Q: The target is a glyoxalase from Streptococcus, or possibly one domain of it, with this sequence: MFHKDFSIMLYSSDVLADKTFWQAIGFTITDKEDLMGYPTFDMKVDATSPVTFTVFDLEFIKQVSPEVANHQPSILFETEHLAELHSNIKAHAPAIGDIQDQPFRNFNFQAPSGHYYAVKEK

The starting minibinder is: SLSQEELAELSERLLAEEGLDFEFEVPPGSEPDYAGLLFKSDDPEENLYAAVNIWEDEDGDYDILIRIFDEQGEELEEMEFYVKYSDVN

In silico complex, binder last:
Amino acid sequence: MFHKDFSIMLYSSDVLADKTFWQAIGFTITDKEDLMGYPTFDMKVDATSPVTFTVFDLEFIKQVSPEVANHQPSILFETEHLAELHSNIKAHAPAIGDIQDQPFRNFNFQAPSGHYYAVKEK
Amino acid sequence: SLSQEELAELSERLLAEEGLDFEFEVPPGSEPDYAGLLFKSDDPEENLYAAVNIWEDEDGDYDILIRIFDEQGEELEEMEFYVKYSDVN
């Protein structure tokens, strides 16, 4: 049977910029030992979350497991404070979409990794 | 097909047969007929990594590529093995 705690692996083109970004928008960061000279870190939406995101350097992944280097999970975050969160992310993100009303209130943003993420209102 | 644990054990055996003592560290990812495994050396003075890439062919046998890196990611050695499923199951 599965444990309730689990990890999601993300591959980032700029791990240090990602670390600064995710921390700035409210994630809890845990530093990890470098792997083959490549930076790595863990993050959670908050310290009590059962889900850990492990952020690997994309070049590390290309070197050791090239067949999966283009994998990226689709992530939908949720918030009770959509407009406030949108404004906060806009101050830090490389790119951000306007708030949309359909099918629900939501927006997308780009992280320094180059990947996009979605946020919906609870 | 062998499980990820069985593939890790096979990889450790191949490394040991080459005189290399490595432990399974982290699986970066996999697909149905591919596994990418990472191992780190037991010797703390060497700080070596082994990246093991395993492909399963249409006969259910394995093509295995092992590359050894230093702690800065510089490739030191490369080895290739062909392993029949019947020989390891």

A: All the structures and binding outcomes here are computed predictions, not measurements.

Q: Can a variant with asparagine in place of the binder's Ser30 out-bind the starting design?

A: No, it is predicted to tie. Both small polar side chains only graze the target's Val68 and His71, so asparagine appears to add nothing. Ser30 stays.

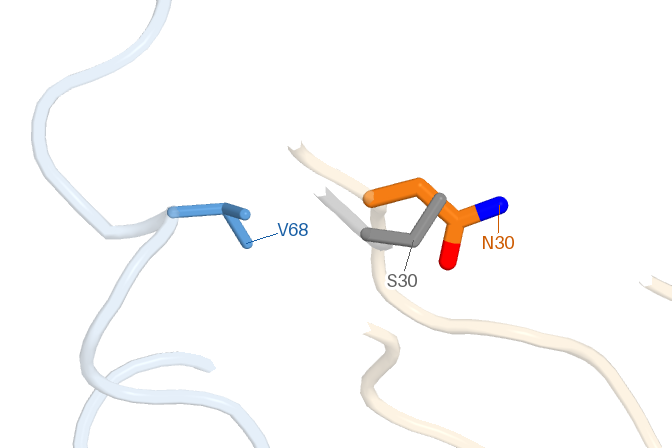
Asparagine in place of binder Ser30 beside target Val68, with the old side chain gray, the new one orange and the target blue. The close-ups each come from a single predicted structure, whose polar contacts are dashed; a bond that most other predictions lack is treated as absent in the text.

Q: With arginine in place of Tyr34, tyrosine in place of Glu71 and valine in place of Gln72, does the binder become less sticky?

A: Yes, it is predicted to be less sticky, with no reliable bound arrangement. Tyr34 hydrogen-bonds to the target's Ser65 and rests against its Glu67 and Val68, a fit that flexible arginine may not reproduce. The other replacements alter a binder loop by the target's Met36 and Gly37, and could also contribute. None is kept.

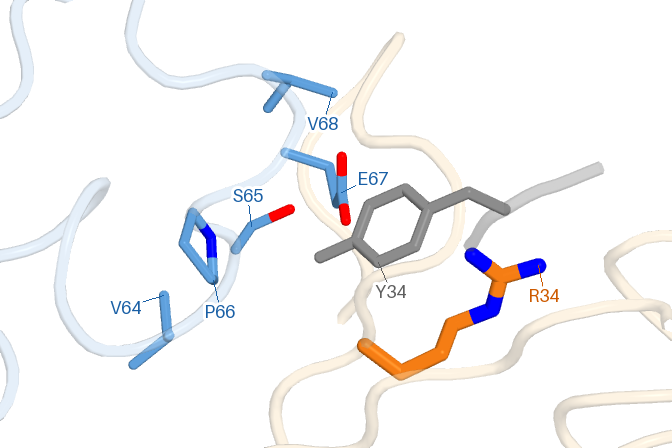
Arginine in place of binder Tyr34, overlaid on the earlier pose, with target Ser65, Glu67 and Val68.

Q: What does methionine in place of the binder's Leu38 do to complex formation?

A: Complex formation is predicted to be disfavored, and the binder's placement becomes uncertain. Leu38 sits on the second strand, against the target's helical Phe60 and Val64. Methionine is also hydrophobic, so this patch probably prefers leucine's compact, branched shape. Leu38 remains.

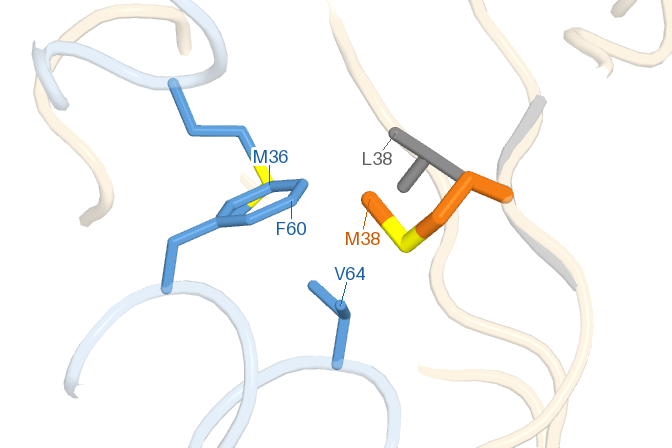
Methionine in place of binder Leu38, overlaid on the earlier pose, with target Phe60 and Val64.

Q: With histidine in place of the binder's Asn53 and lysine in place of its Glu71, does binding suffer?

A: Yes, predicted binding suffers, and no dependable pose emerges. Asn53, on the third strand, hydrogen-bonds to the backbone of the target's Val64, and a histidine ring may not suit that geometry. Lysine also reverses the charge beside the target's Gly37, so the cause is unresolved. Both are dropped.

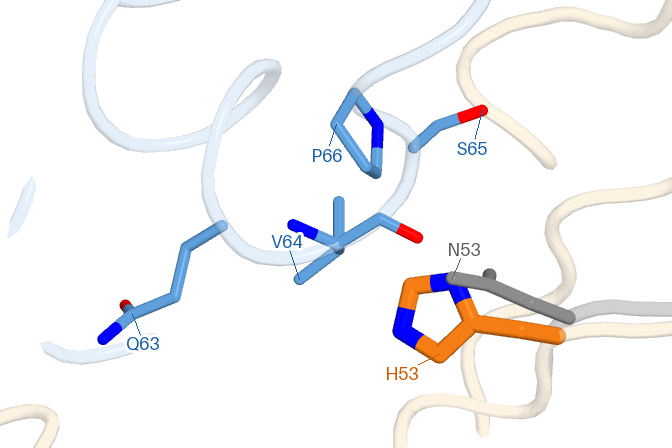
Histidine in place of binder Asn53, near target Gln63, Val64 and Ser65.

Q: Can isoleucine in place of the binder's Val26, with glutamine in place of its Tyr34, beat the best design so far?

A: No, it is predicted to fall short, without a convincing docked position. Val26 only brushes the target's Phe56, so the likelier cause is losing Tyr34. Glutamine can hydrogen-bond but has no ring to lay against the target's Glu67 and Val68. Neither replacement stays.

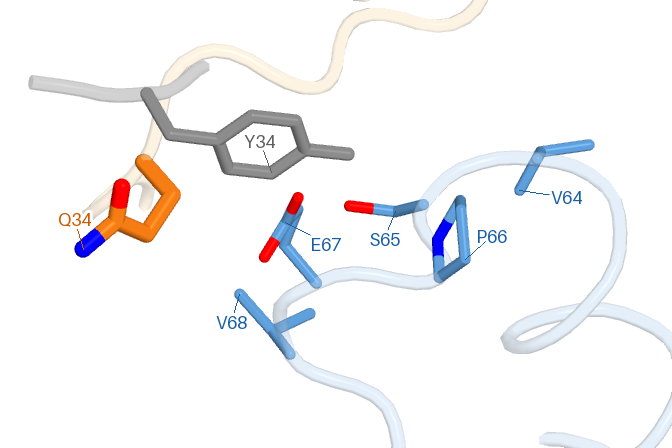
Glutamine in place of binder Tyr34, overlaid on the earlier pose, with target Ser65, Glu67 and Val68.

Q: Is the binder less sticky with phenylalanine in place of Asp70 and isoleucine in place of Glu71?

A: Yes, it is expected to be less sticky, and its pose is unclear. Asp70 hardly reaches the target's Met36, while Glu71 pairs backbone to backbone with the target's Gly37. Bulky hydrophobic neighbors might distort the loop making that bond. Both are discarded.

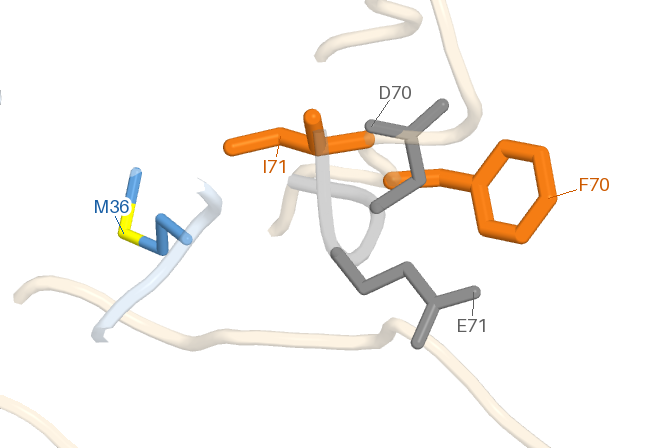
Phenylalanine in place of binder Asp70 and isoleucine in place of Glu71, overlaid on the earlier pose, with target Met36.

Q: How does complex formation respond to methionine in place of the binder's Leu15, alanine in place of Ser30 and leucine in place of Glu31?

A: It is predicted to be essentially unaffected. Position 15 makes no lasting target contact, and position 30 stays marginal. Leu31 gives up glutamate's hydrogen bond to the target's His71 but lies against its Glu67, Val68 and His71, possibly an even trade. The starting design stands.

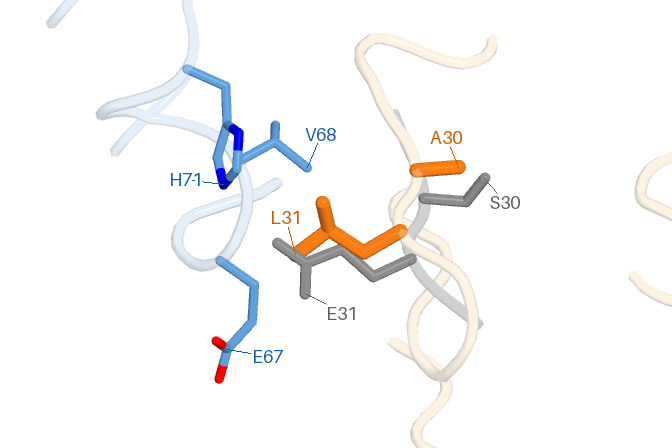
Leucine in place of binder Glu31 and alanine in place of Ser30, with target Glu67, Val68 and His71.

Q: Does binding suffer with leucine in place of the binder's Asn53 and alanine in place of its Arg67?

A: Yes, binding is computed to weaken, leaving no trustworthy pose. Asn53 and Arg67 hydrogen-bond to the target's backbone at Val64 and Gln63, respectively. Neither new side chain can do that, which plausibly explains the loss. Both originals stay.

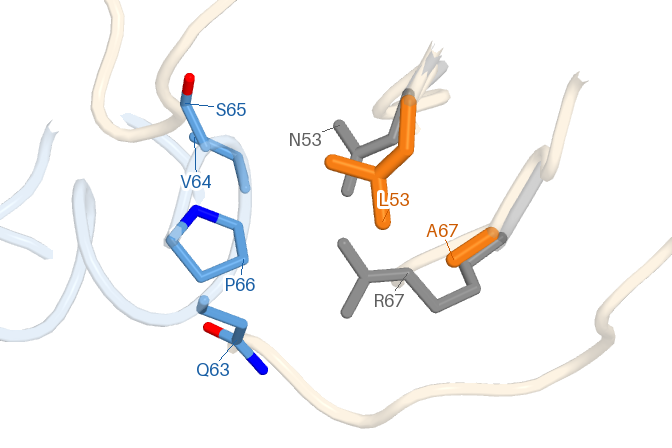
Leucine in place of binder Asn53 and alanine in place of Arg67, overlaid on the earlier pose, with target Gln63 and Val64.

Q: Can valine in place of the binder's Pro28, with alanine in place of its Glu71, out-bind the best design so far?

A: Yes, by a large predicted margin. Val28, on the first strand, keeps proline's backbone hydrogen bond to the target's Tyr11 and its contacts with Val64 and Ser65, while also reaching the target's Phe56, Phe60 and Ile61. The binder's Leu38 gains contact with target Leu35, although Ala71 only skims target Met36 and Gly37 here. Better filling of a hydrophobic patch is a likely reason, but neither replacement is tested alone. Both carry forward.

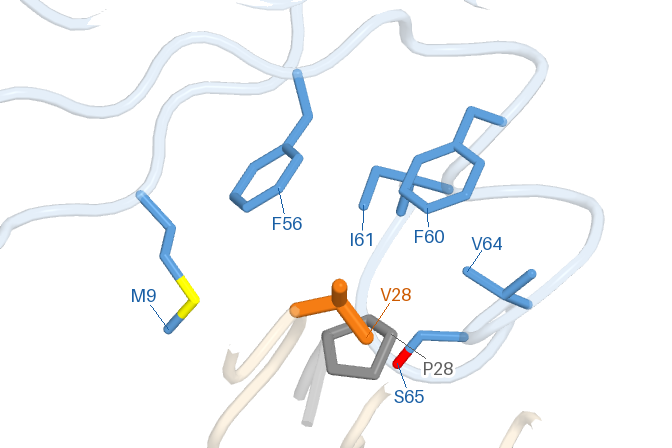
Valine in place of binder Pro28, among target Phe56, Phe60, Ile61 and Val64.

Q: Does alanine in place of Gly73 make the binder less sticky?

A: No, it is predicted to become stickier. This loop residue keeps its backbone hydrogen bond to the target's Gln63, and the added methyl group nestles against the target's Met36 and Tyr38. That packing, perhaps with a stiffer loop, could explain the gain. Ala73 joins the best design so far.

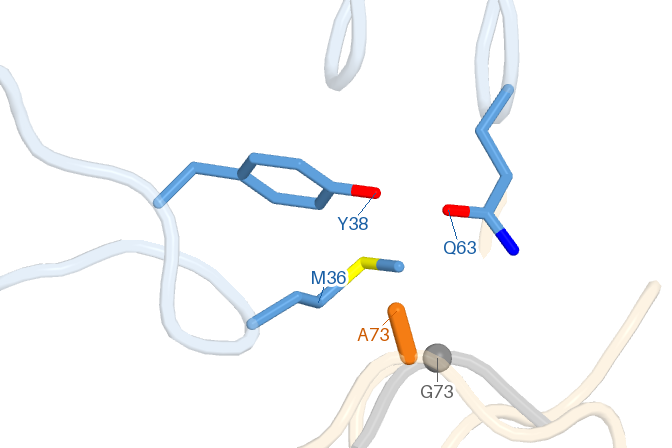
Alanine in place of binder Gly73, with target Met36, Tyr38 and Gln63.

Q: What happens to complex formation with methionine in place of the binder's Glu25 and leucine in place of its Phe69?

A: It is predicted to be disfavored. Position 25 stays at the fringe of the target's Leu35. Leu69 retains phenylalanine's contact with target Met36 but not Gln63. Despite some new packing elsewhere, the binder's Tyr49 and Ala73 lose contact with target Leu35 and Met36, respectively. Ala71, bonded to the backbone of target Gly37 in the best design so far, loses that bond too. The ring may therefore support this whole region. Neither replacement is kept.

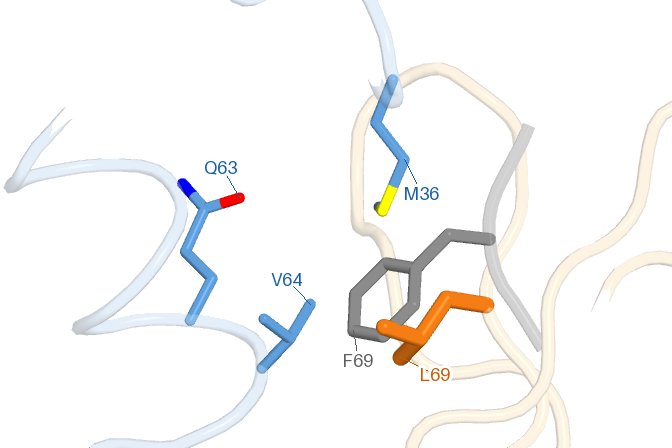
Leucine in place of binder Phe69, with target Met36, Gln63 and Val64.

Q: With phenylalanine in place of both Pro27 and Asn53 of the binder, and valine in place of its Ala73, does binding suffer?

A: Yes, predicted binding suffers badly, with no credible pose. Pro27 lies against the target's Met9, Asn53 bonds to the backbone of its Val64, and Ala73 fits by its Met36 and Tyr38. Every replacement adds bulk, and Phe53 cannot form that bond, so crowding and lost polarity are both plausible. All are rejected.

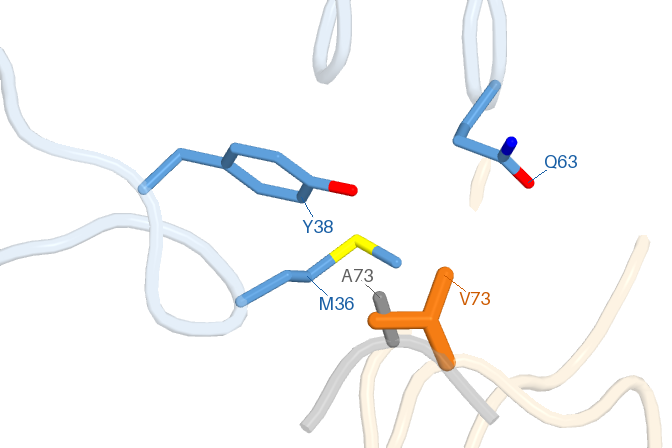
Valine in place of binder Ala73, with target Met36, Tyr38 and Gln63.

Q: Can serine in place of the binder's Glu25, with phenylalanine in place of its Tyr34, beat the best design so far?

A: No, it is predicted to fall far short. Phe34 still rests on the target's Glu67 and Val68 but lacks the hydroxyl that bonds to its Ser65. Ser25 loses only a faint touch on target Leu35, and the binder's Arg67 gains a bond to the backbone of target Val64. The missing hydroxyl is the main suspect. Both replacements are dropped.

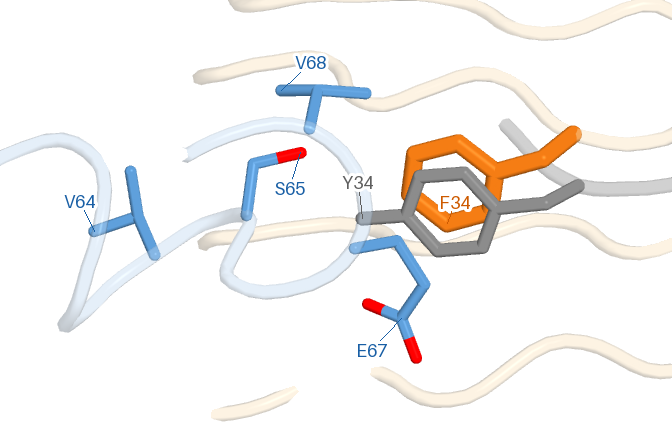
Phenylalanine in place of binder Tyr34, with target Ser65, Glu67 and Val68.

Q: Is the binder less sticky with asparagine in place of Glu25, alongside phenylalanine in place of Tyr34?

A: Yes, far less sticky by prediction, and this time the pose is unresolved. That again suggests the bond to the target's Ser65 matters, though both Phe34 variants also remove Glu25, whose role cannot be excluded. Neither replacement stays.

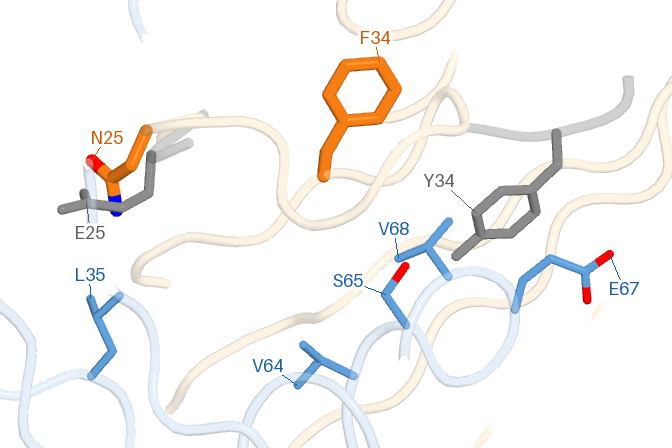
Phenylalanine in place of binder Tyr34 and asparagine in place of Glu25, overlaid on the earlier pose, with target Leu35 and Ser65.

Q: How do valine in place of the binder's Asn53 and glutamate in place of its Ala71 affect complex formation?

A: It is predicted to be disfavored. Val53 merely grazes the target's Val64 and Ser65, losing asparagine's hydrogen bond, though the binder's Arg67 picks one up to the same Val64 backbone. Glu71 loses the backbone pairing with target Gly37, and the binder's Phe69 slips off target Gln63. Either replacement could be responsible, and neither is kept.

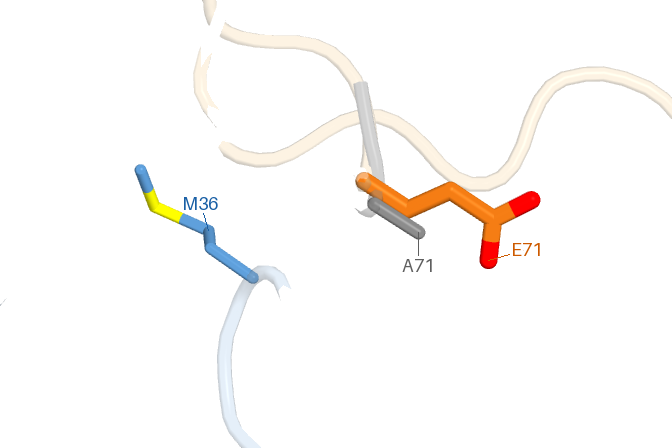
Glutamate in place of binder Ala71, near target Met36.

Q: Does binding suffer with glutamate in place of the binder's Val26, leucine in place of Glu31 and threonine in place of Asp70?

A: No, predicted binding actually improves. Glu26 keeps valine's contact with the target's Phe56 and adds a salt bridge to its Lys32. Leu31 again trades a hydrogen bond for packing on target Glu67, Val68 and His71, while Thr70 remains peripheral. The binder's Trp55 and Arg67 gain hydrogen bonds to target Glu67 and the Val64 backbone, respectively, as Val28 loses target Val64 and Ser65. Since an earlier Leu31 variant ties, the salt bridge is an appealing but unproven explanation. All three carry forward.

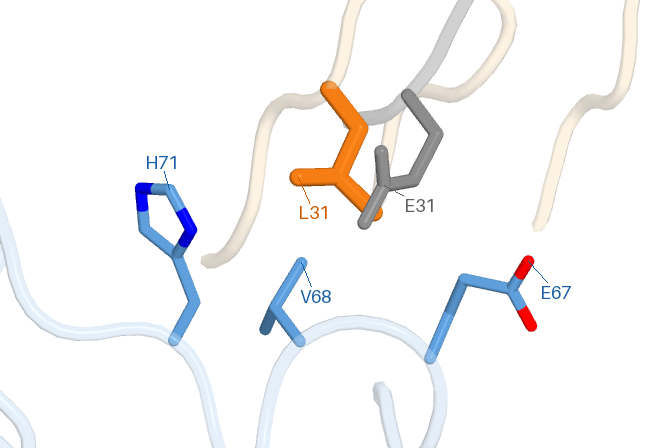
Leucine in place of binder Glu31, with target Glu67, Val68 and His71.

Q: Can tryptophan in place of the binder's Val28, alanine in place of Ser30 and tyrosine in place of Ala71 out-bind the best design so far?

A: No, the variant is predicted to fall far behind, with no clear bound position. Tryptophan may overfill the space valine occupies against the target's Phe56 and Phe60, and tyrosine may disturb the loop at its Gly37. Ala30, part of an earlier tie, seems less suspect. None is retained.

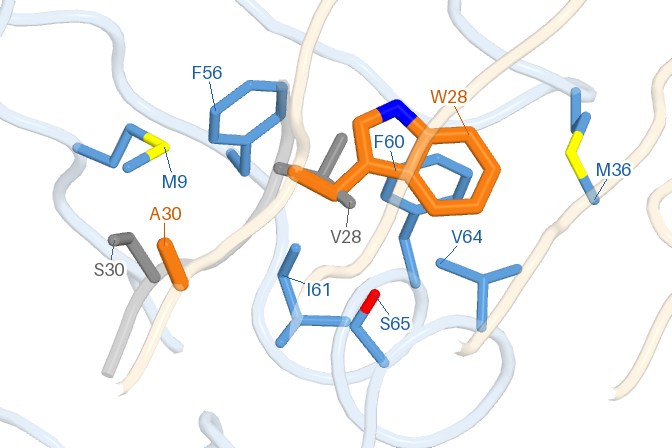
Tryptophan in place of binder Val28 and alanine in place of Ser30, with target Met9, Phe56 and Phe60.

Q: Does alanine in place of Val52 leave the binder less sticky?

A: No, it is predicted to be about equally sticky. Neither side chain makes sustained contact with the target. The binder's Phe69 gains contact with target Val64 while Arg67 loses its bond there, with no apparent net effect. Val52 stays.

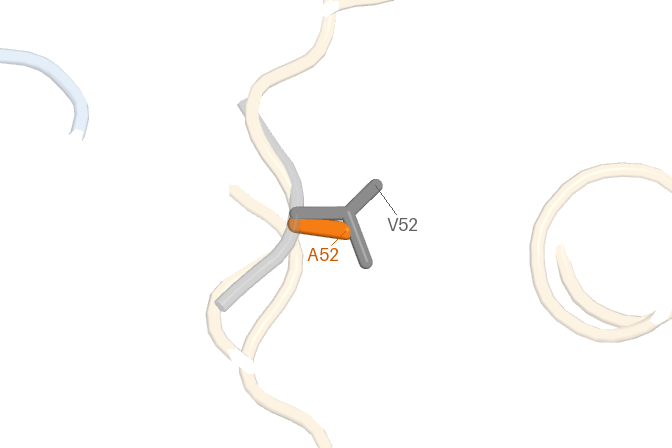
Alanine in place of binder Val52, with no target residue close enough to draw.

Q: Which design is best overall?

A: It carries Glu26, Val28, Leu31, Thr70, Ala71 and Ala73, and is predicted to bind far better than the start, with a confidently modelled interface. Its sequence is: SLSQEELAELSERLLAEEGLDFEFEEPVGSLPDYAGLLFKSDDPEENLYAAVNIWEDEDGDYDILIRIFTAQAEELEEMEFYVKYSDVN

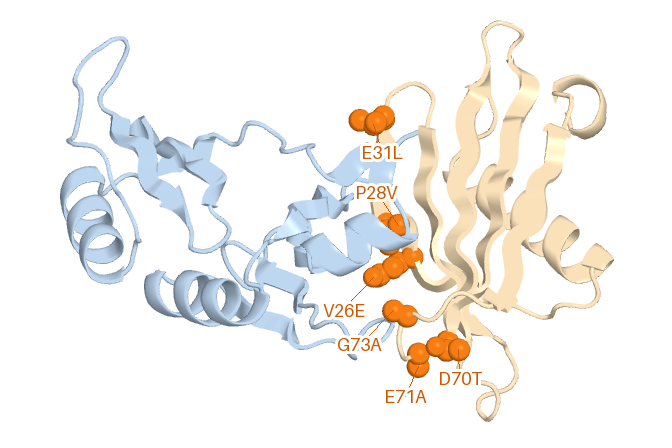
The final complex, with the target pale blue, the binder pale orange and side chains that differ from the start as orange spheres.

Q: What does this target want from a binder?

A: The predictions favor compact hydrophobic side chains, the binder's Val28 and Leu38, against the target's patch around Phe60. The binder's Tyr49 and Phe69 cover target Leu35 and Met36, and its small Ala51 meets target Val64.

They also favor well-placed hydrogen bonds: binder Tyr34 to target Ser65, Trp55 to target Glu67, and Asn53 and Arg67 to the target's backbone at Gln63 and Val64. Alanines at binder positions 71 and 73 suit a loop whose backbone bonds to target Gly37 and Gln63. An acid at binder position 26 can pair with target Lys32, while position 31 accepts glutamate or leucine.

The things to avoid are methionine at binder position 38 and, judging from combined replacements, extra bulk at 28, 71 or 73, or giving up Tyr34, Asn53 or the ring of Phe69.